User: The site on this DUF4440 domain-containing protein from Hyellaceae mixes acidic side chains, exposed loop backbone and hydrophobic patches. How can an antibody cover the greasy parts while satisfying the polar groups it buries?

Target: MKISDEDFNELKDLEEKLWKAETRFDKNWMNKVLSSDFFEIGRSGKTYTREMTICCEPSEIPADLPLSNFKVSLIREDIAQVTYISSVNYQDGLEKGLRSSLWSKQSGEWKLEFHQGTPLYSAE

Starting antibody Fv: VH: QVQLQQSGPELVKPGASVKISCKASGYTSRIYTMNWVKQRPGQGLEWIGRILTRSGVTNYSEKFKGKATLTADKSSSTAYMHLSSLTSVDSAVYFCARLPAFFKDPNGNHYWGQGTSVTVSS VL: DILLTQSPAILSVSPGERVSLSCRASQSVYFFLHWYQQRTNGSPRPLIKYADTLQSGIPSRFSGSGSGTDFTLNINSVESEDIADYFCQQSFSRAATFGAGTKLELK

Structure prediction before any mutation:
């Protein structure tokens, strides 16, 4: 199933806005983008509810943009799996993660259903 | 290693203003969040506000709106807090700090400056 | 603002005792609760982040537990250098808040 260029670009824009403090900590924008049943699993293994994700304290997000290795796979015409590599410049170093997001199209708008981060171990 | 170095003590008269600096060093990123906290002698800690250095976004405790103004200079990695119209209740130690945040670094440490004493004498 | 209530206000202990310090939030802060130590004339020293995660460089006799509204800081075997004030802080709401503290003193 082939994603349109319009949907690809829209999903990329939406996902990247989650990595920008000005949109990530805008409660109105987050309420619009997150599905009612949204939850996420952080790289630490902690689970975050929709409420936790929206209501959390604002902070800088020292992530590199644009997102690396950004891919979209249509599972169904209205369900997209987004994957990419995140690079975050934490105080003690650069940290990379593998990211997976599940988006559904509801009433013509993409909504985020699920997000998971996994640590990226480049050298063990 | 990360360090937060604050400007020295201030002794000022009622009605004056002060500007406290907090210089960050040892960070791998110039993009960070700086919090400011007040502590009066023998009392607890009061959060004043925060500034996000990339966006310039600020958030203030309701108690400190109109009293404190937060700014940052990314090129020098220095954050500032301006306190206006000082009175005796403003006499305190003021800290800058990196506090825990949602967008977290589970292995990262959080750091406090050494504090800046402000004394408002009548 | 989310109120954090710490108890007891003062706790007198002998070296080697196990102690527990309480922090109660006026509403759920999930796991966004952090603990600090402050010695006289010192800066707050981070101990525990996110309810149960020990800050790097902090002795393992310190531990944290709890979620939601009820949180505990434990010191398994108090040492003389642990005499200090202990504060909790929540980072869930957009306005961070601190508890009033527990003073740990020698008996």
């Amino acid at each position: 199933m082939k994603i349109s260029d319009e949907d690809f670009n829209e999903l990329k824009d939406l996902e990247e806005k989650l990595w920008k403090a000005e949109t990530r900590f805008d409660k109105n924008w987050m309420n619009k983008v997150l599905s009612s049943d949204f939850f996420e699993i952080g790289r630490s293994g902690k689970t975050y509810t929709r409420e936790m994700t929206i209501c959390c304290e604002p902070s800088e997000i020292p992530a590199d943009l644009p997102l690396s290795n950004f891919k979209v796979s249509l599972i169904r015409e209205d369900i997209a799996q987004v994957t990419y590599i995140s690079s975050v410049n934490y105080q003690d170093g650069l940290e990379k993660g593998l990211r997976s997001s599940l988006w559904s199209k509801q009433s013509g708008e993409w909504k985020l259903e699920f997000h998971q981060g996994t640590p990226l171990y480049s050298a063990e | 290693q990360v360090q937060l170095q604050q400007s020295g003590p201030e002794l000022v008269k009622p009605g004056a203003s002060v500007k406290i600096s907090c210089k960050a060093s040892g960070y791998t990123s110039r993009i960070y969040t700086m919090n400011w906290v007040k502590q009066r002698p023998g009392q607890g800690l009061e959060w004043i506000g925060r500034i996000l250095t990339r966006s310039g976004v600020t958030n203030y405790s309701e108690k400190f709106k109109g009293k404190a103004t937060l700014t940052a200079d990314k090129s020098s990695s220095t954050a500032y807090m301006h306190l206006s119209s000082l009175t005796s209740v403003d006499s305190a130690v003021y800290f800058c700090a990196r506090l825990p945040a949602f967008f977290k670094d589970p292995n990262g440490n959080h750091y406090w400056g050494q504090g800046t004493s402000v004394t408002v004498s009548s | 603002d989310i109120l954090l209530t710490q108890s007891p206000a003062i706790l007198s202990v002998s070296p080697g005792e196990r102690v527990s310090l309480s922090c109660r939030a006026s509403q759920s802060v999930y796991f966004f609760l952090h603990w600090y130590q402050q010695r006289t004339n010192g800066s707050p020293r981070p101990l525990i982040k996110y309810a149960d995660t020990l800050q790097s460089g902090i002795p393992s006799r310190f531990s944290g537990s709890g979620s939601g509204t009820d949180f505990t800081l434990n010191i398994n075997s108090v040492e003389s250098e642990d005499i200090a004030d202990y504060f909790c802080q929540q980072s869930f709401s957009r306005a961070a808040t601190f508890g009033a503290g527990t003073k740990l003193e020698l008996k």

Advisor: It needs close packing, plus hydrogen bonds to replace those made by displaced water. All structures and outcomes here are computational predictions, not measurements. Numbering runs sequentially along each chain.

User: Do heavy-chain proline in place of Tyr27 and glutamate in place of Tyr32 loosen the antibody's hold?

Advisor: Yes, the predicted hold is reduced. Pro27 loses a glancing contact with target Gln91. Glu32 lies against target Glu60, possibly causing repulsion, while heavy-chain Ile31 leaves target Glu60 and Pro62. The starting antibody remains the parent sequence.

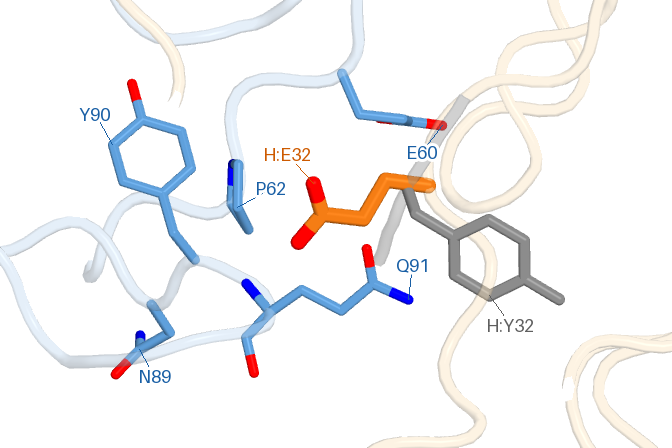
Heavy-chain glutamate (orange) in place of Tyr32 (gray), with target Glu60, Pro62 and Gln91 (blue). Only one of the repeated predictions is pictured each time, with dashes for its possible hydrogen bonds; the text goes by what most predictions agree on, which may be fewer bonds.

User: What happens to affinity with heavy-chain isoleucine in place of Pro106?

Advisor: Predicted affinity rises, and this variant becomes the parent sequence. Proline has no stable contact and isoleucine only grazes target Arg43, so the benefit looks indirect. Heavy-chain Lys104 now meets target Trp19, and heavy-chain Asp105 leaves the like-charged target Glu95 to hydrogen-bond with the backbone of target Arg43. Removing proline may let the loop settle differently.

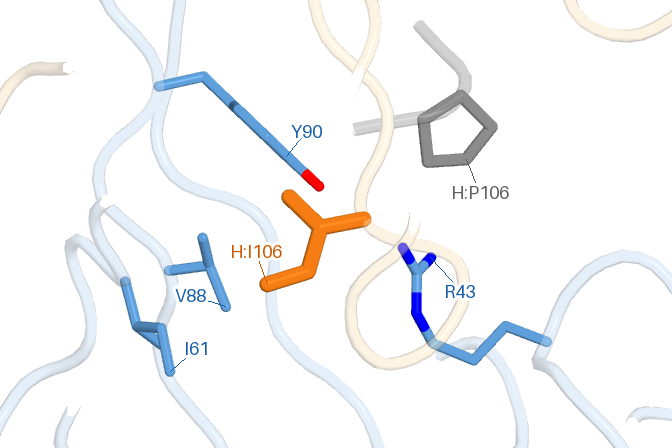
Heavy-chain isoleucine in place of Pro106, old binder overlaid on the new pose, with target Arg43 and Tyr90.

User: Are heavy-chain histidine in place of Thr33 and light-chain methionine in place of Tyr30 likely to harm binding?

Advisor: Yes, they are predicted to be very harmful. In the parent sequence, Thr33 hydrogen-bonds to the backbone of target Glu60, and Tyr30 to target Glu51. The variant cannot be placed reliably, so its contacts are unknown.

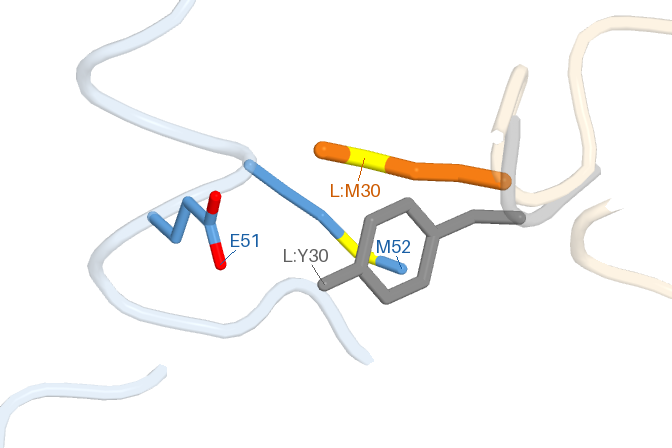
Light-chain methionine in place of Tyr30, with target Glu51 and Met52.

User: How does heavy-chain glycine in place of Ile31 rank against the parent sequence?

Advisor: Below it in predicted binding. Isoleucine rests against target Glu60 and Pro62, whereas glycine only brushes Glu60. Heavy-chain Arg30 gains contact with target Pro62 and a salt bridge to target Asp64, apparently too little compensation.

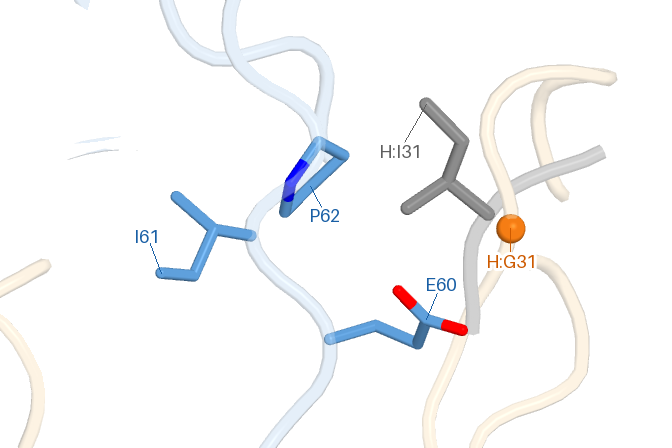
Heavy-chain glycine in place of Ile31, with target Glu60 and Pro62.

User: What is the expected effect of heavy-chain isoleucine in place of Leu52 and light-chain serine in place of Tyr50?

Advisor: They are expected to diminish binding. Ile52 keeps leucine's contacts with target Ser59 and Glu60, and Ser50 gains a backbone hydrogen bond to target Lys46. The cost may lie elsewhere, as heavy-chain Phe102 loses target Tyr48.

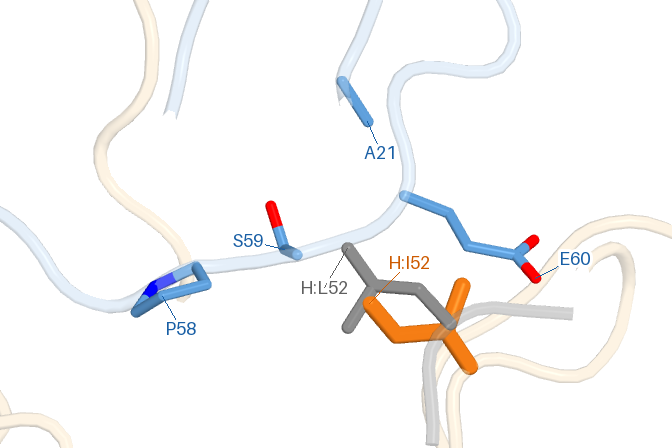
Heavy-chain isoleucine in place of Leu52, with target Ser59 and Glu60.

User: Is the interaction reinforced by heavy-chain glycine in place of Arg54 and leucine in place of both Ile106 and Asn107?

Advisor: No, the modelled interaction is undermined. The leucines replace faint contacts with packing against target Tyr90, Arg43 and Pro119. However, Gly54 loses arginine's hydrogen bonds to target Glu60 and Ile61, which may outweigh that gain.

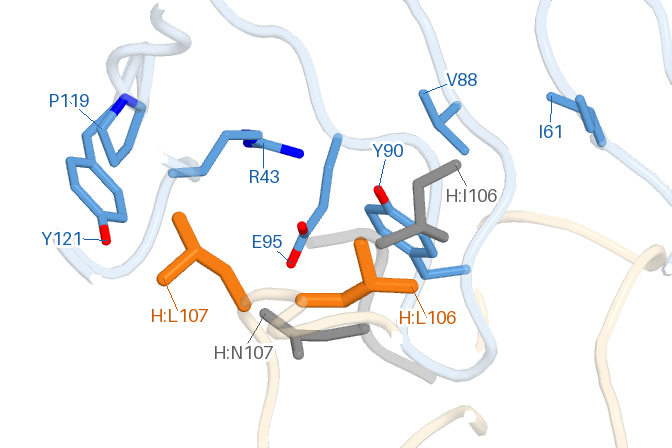
Heavy-chain leucines in place of Ile106 and Asn107, with target Arg43, Tyr90 and Pro119.

User: Does the hold weaken with heavy-chain methionine in place of Thr33, histidine in place of Arg50 and glutamine in place of Arg98?

Advisor: Yes, the computed hold weakens. Gln98 preserves the hydrogen bond to target Gln91, but His50 loses the salt bridge to target Glu57, and Met33 has no hydroxyl for the backbone of target Glu60. The pose also shifts.

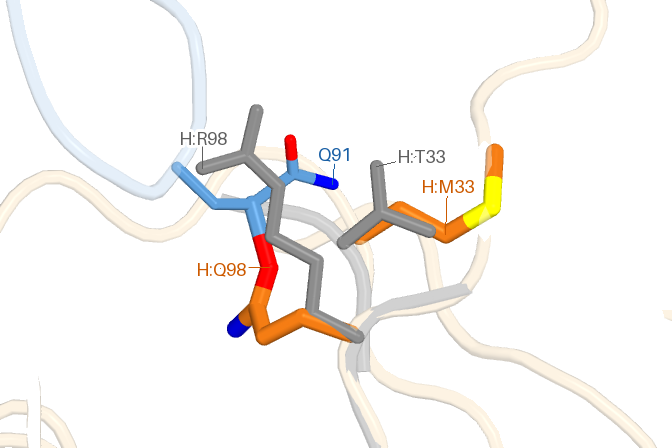
Heavy-chain glutamine in place of Arg98 and methionine in place of Thr33, old binder overlaid on the new pose, with target Gln91.

User: How does affinity respond to heavy-chain lysine in place of Arg50, phenylalanine in place of Leu52 and tryptophan in place of Phe102?

Advisor: Predicted affinity falls. Lysine keeps the salt bridge but loses packing against target Glu57 and Pro58. Both aromatics retain their predecessors' partners, yet heavy-chain Thr33 loses its bond to target Glu60, perhaps because of the added bulk.

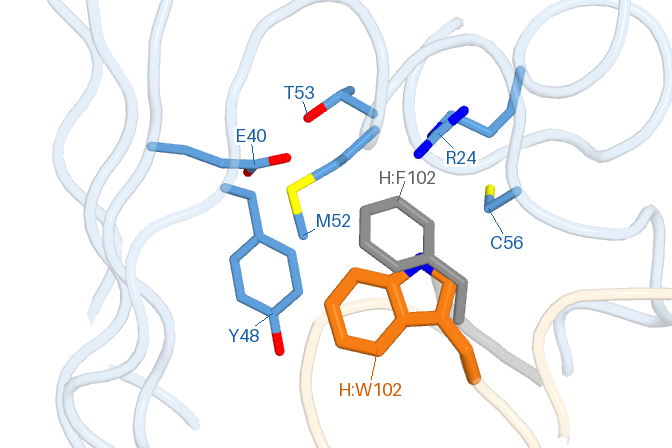
Heavy-chain tryptophan in place of Phe102, with target Tyr48 and Cys56.

User: Would heavy-chain tyrosine in place of Ile31 and threonine in place of Leu52 be harmful?

Advisor: Yes, harm to binding is predicted. The pose shifts, and packing along target Ser59, Glu60 and Pro62 gives way to marginal contacts. That stretch seems to suit the original aliphatic pair better.

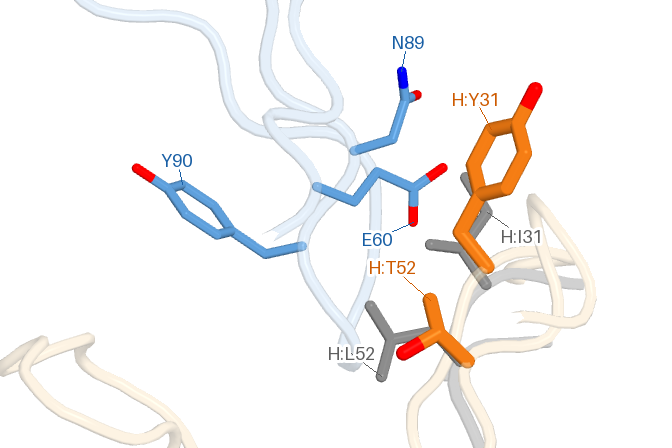
Heavy-chain tyrosine in place of Ile31 and threonine in place of Leu52, old binder overlaid on the new pose, with target Glu60 and Tyr90.

User: Where does a variant with heavy-chain tyrosine in place of Leu52 and serine in place of Asp105 rank?

Advisor: Below the parent sequence in modelled binding. Tyr52 adds a hydrogen bond to the backbone of target Pro58. In a shifted pose, Ser105 trades aspartate's bonds with target Arg43, Ser44 and Tyr48 for bonding to target Glu95, plausibly a poor exchange.

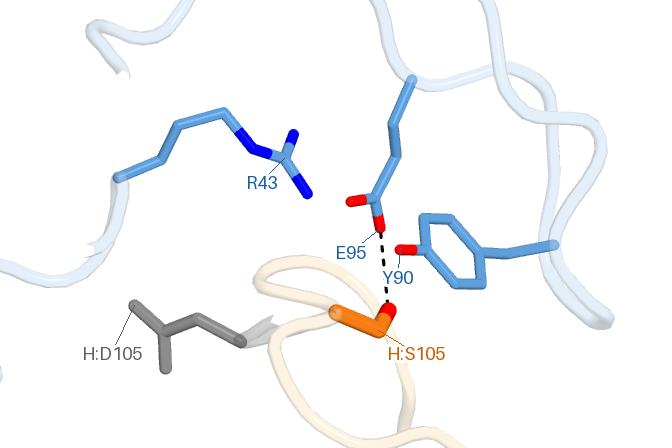
Heavy-chain serine in place of Asp105, old binder overlaid on the new pose, with target Arg43, Tyr90 and Glu95.

User: What should I expect from heavy-chain proline in place of Leu52 and histidine in place of Pro100?

Advisor: Diminished binding is expected. Pro52 keeps target Glu60 but loses target Ser59, and His100 gives up a faint contact with target Glu57. Thinner coverage of this loop may be responsible.

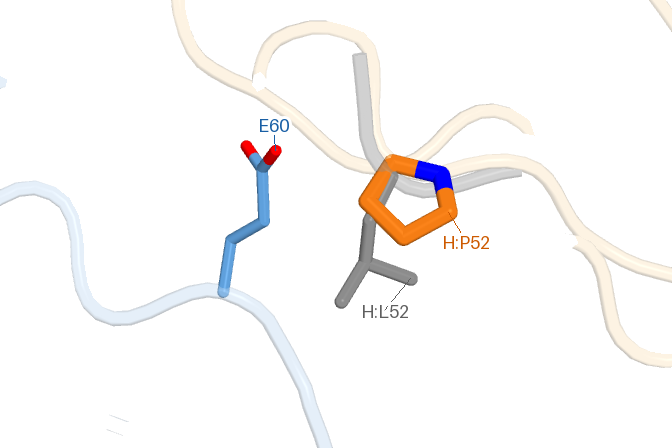
Heavy-chain proline in place of Leu52, old binder overlaid on the new pose, with target Glu60.

User: Is heavy-chain proline in place of Phe102 likely to reinforce the interaction?

Advisor: No, predicted binding stays about the same, and the parent sequence is kept. Proline retains target Cys56 but loses target Tyr48, while heavy-chain Asp105 loses bonds to the target backbone. The contacts do not explain why this costs so little.

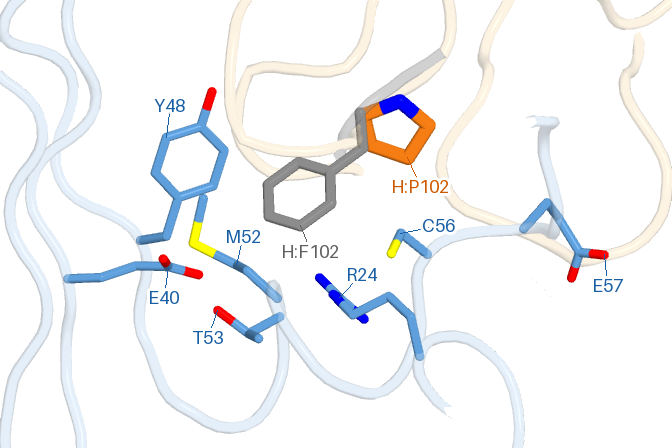
Heavy-chain proline in place of Phe102, with target Tyr48 and Cys56.

User: Do heavy-chain arginine in place of Lys104 and light-chain asparagine in place of Tyr30 reduce the hold?

Advisor: No, the predicted hold becomes firmer, and both mutations carry forward. Lysine simply rests on target Trp19. Arginine adds salt bridges to target Glu15 and Glu40 and hydrogen bonds to target Tyr84 and His115, as suits its broad, charged guanidinium group. Asn30 keeps target Met52 but loses the bond to target Glu51. Neither mutation is tested alone.

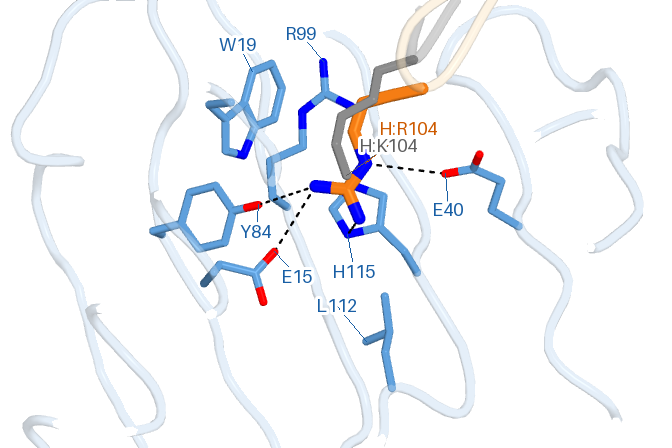
Heavy-chain arginine in place of Lys104, with target Glu15, Trp19, Glu40 and His115.

User: What happens to affinity with heavy-chain threonine in place of Arg30?

Advisor: Computed affinity falls sharply. Neither residue steadily touches the target, so direct contacts cannot explain it. Heavy-chain Phe103 loses target Pro62 and Val88, suggesting an indirect effect on loop positioning.

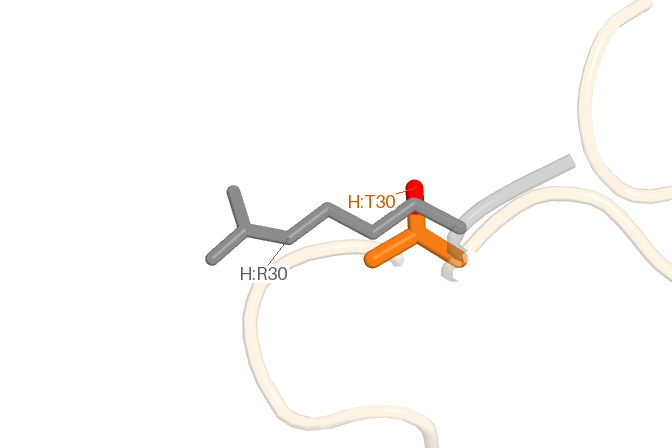
Heavy-chain threonine in place of Arg30, with no target residue near enough to draw.

User: Is harm likely from heavy-chain phenylalanine in place of Arg50, arginine in place of Ser55 and proline in place of Asp105?

Advisor: Yes, severe harm is predicted, and no dependable pose emerges. In the parent sequence, Arg50 and Asp105 form salt bridges with target Glu57 and Arg43 respectively, which uncharged replacements cannot do. Whether the backbone bond from Ser55 to target Glu60 survives is unknown.

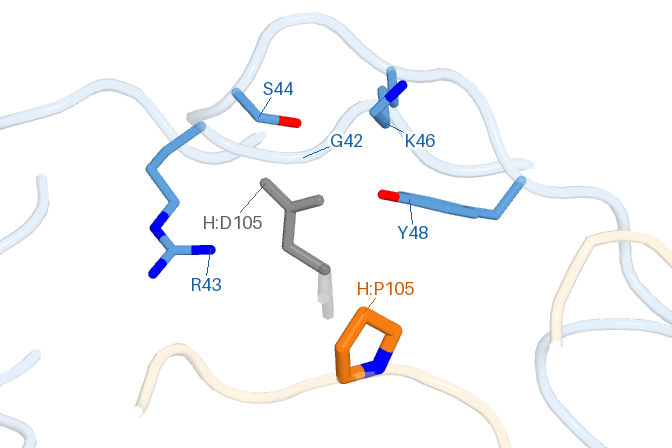
Heavy-chain proline in place of Asp105, overlaid on the earlier pose, with target Arg43, Ser44 and Tyr48.

User: How does a variant rank with heavy-chain methionine in place of Leu52, heavy-chain proline in place of Leu99 and light-chain proline in place of Ala96?

Advisor: Above the parent sequence in predicted binding, so it takes over. Flexible Met52 extends leucine's packing to target Pro58. Pro99 loses a slight contact with target Glu57, while Pro96 keeps one. The prolines may stiffen their loops, but the contributions cannot be separated.

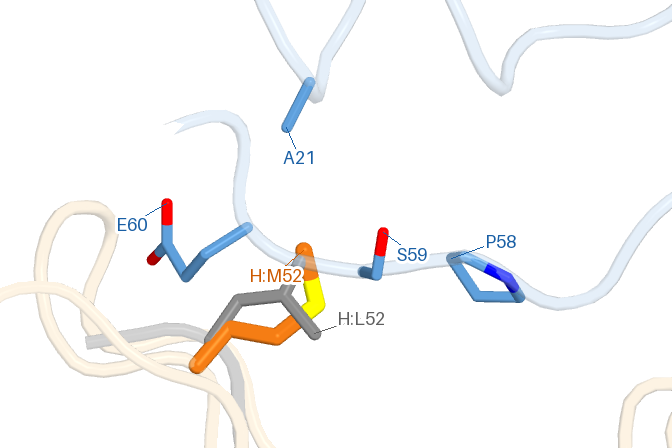
Heavy-chain methionine in place of Leu52, with target Pro58, Ser59 and Glu60.

User: Which design is best overall?

Advisor: That last variant, predicted to bind far better than the start, with a confidently modelled interface. It carries heavy-chain Met52, Pro99, Arg104 and Ile106, and light-chain Asn30 and Pro96.

Final sequence: VH: QVQLQQSGPELVKPGASVKISCKASGYTSRIYTMNWVKQRPGQGLEWIGRIMTRSGVTNYSEKFKGKATLTADKSSSTAYMHLSSLTSVDSAVYFCARPPAFFRDINGNHYWGQGTSVTVSS VL: DILLTQSPAILSVSPGERVSLSCRASQSVNFFLHWYQQRTNGSPRPLIKYADTLQSGIPSRFSGSGSGTDFTLNINSVESEDIADYFCQQSFSRAPTFGAGTKLELK

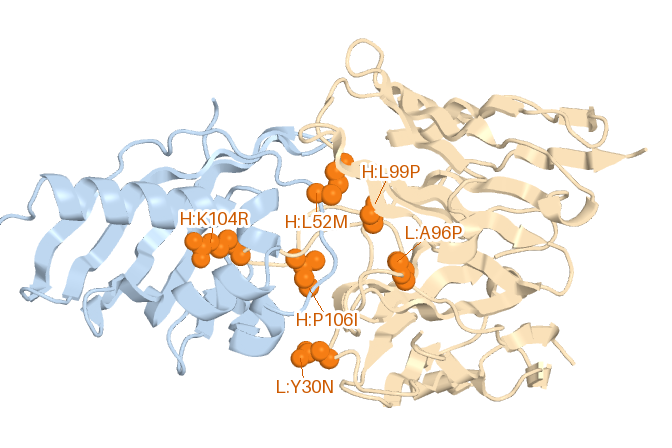
The final complex, target pale blue and binder pale orange, with mutated side chains as orange spheres.

User: What does this target want from a binder?

Advisor: The predictions favor matched charges surrounded by packing. On the heavy chain, that means Arg104 for target Glu15 and Glu40, Asp105 for target Arg43 and its neighbors, and Arg50 for target Glu57. The target loop around Glu60 suits hydrophobic heavy-chain Ile31 and Met52, with hydrogen bonds from heavy-chain Thr33 and the backbone of Thr53 through Ser55. Heavy-chain Phe103 and light-chain Phe31, Phe32 and Phe92 supply aromatic packing.

They disfavor heavy-chain proline at 106, glycine at 31 and threonine at 30, although that last position makes no steady contact. Variants that replace heavy-chain Thr33, Arg50 or Asp105, or put a ring at 52, also fare worse, but that evidence comes only from combined mutations.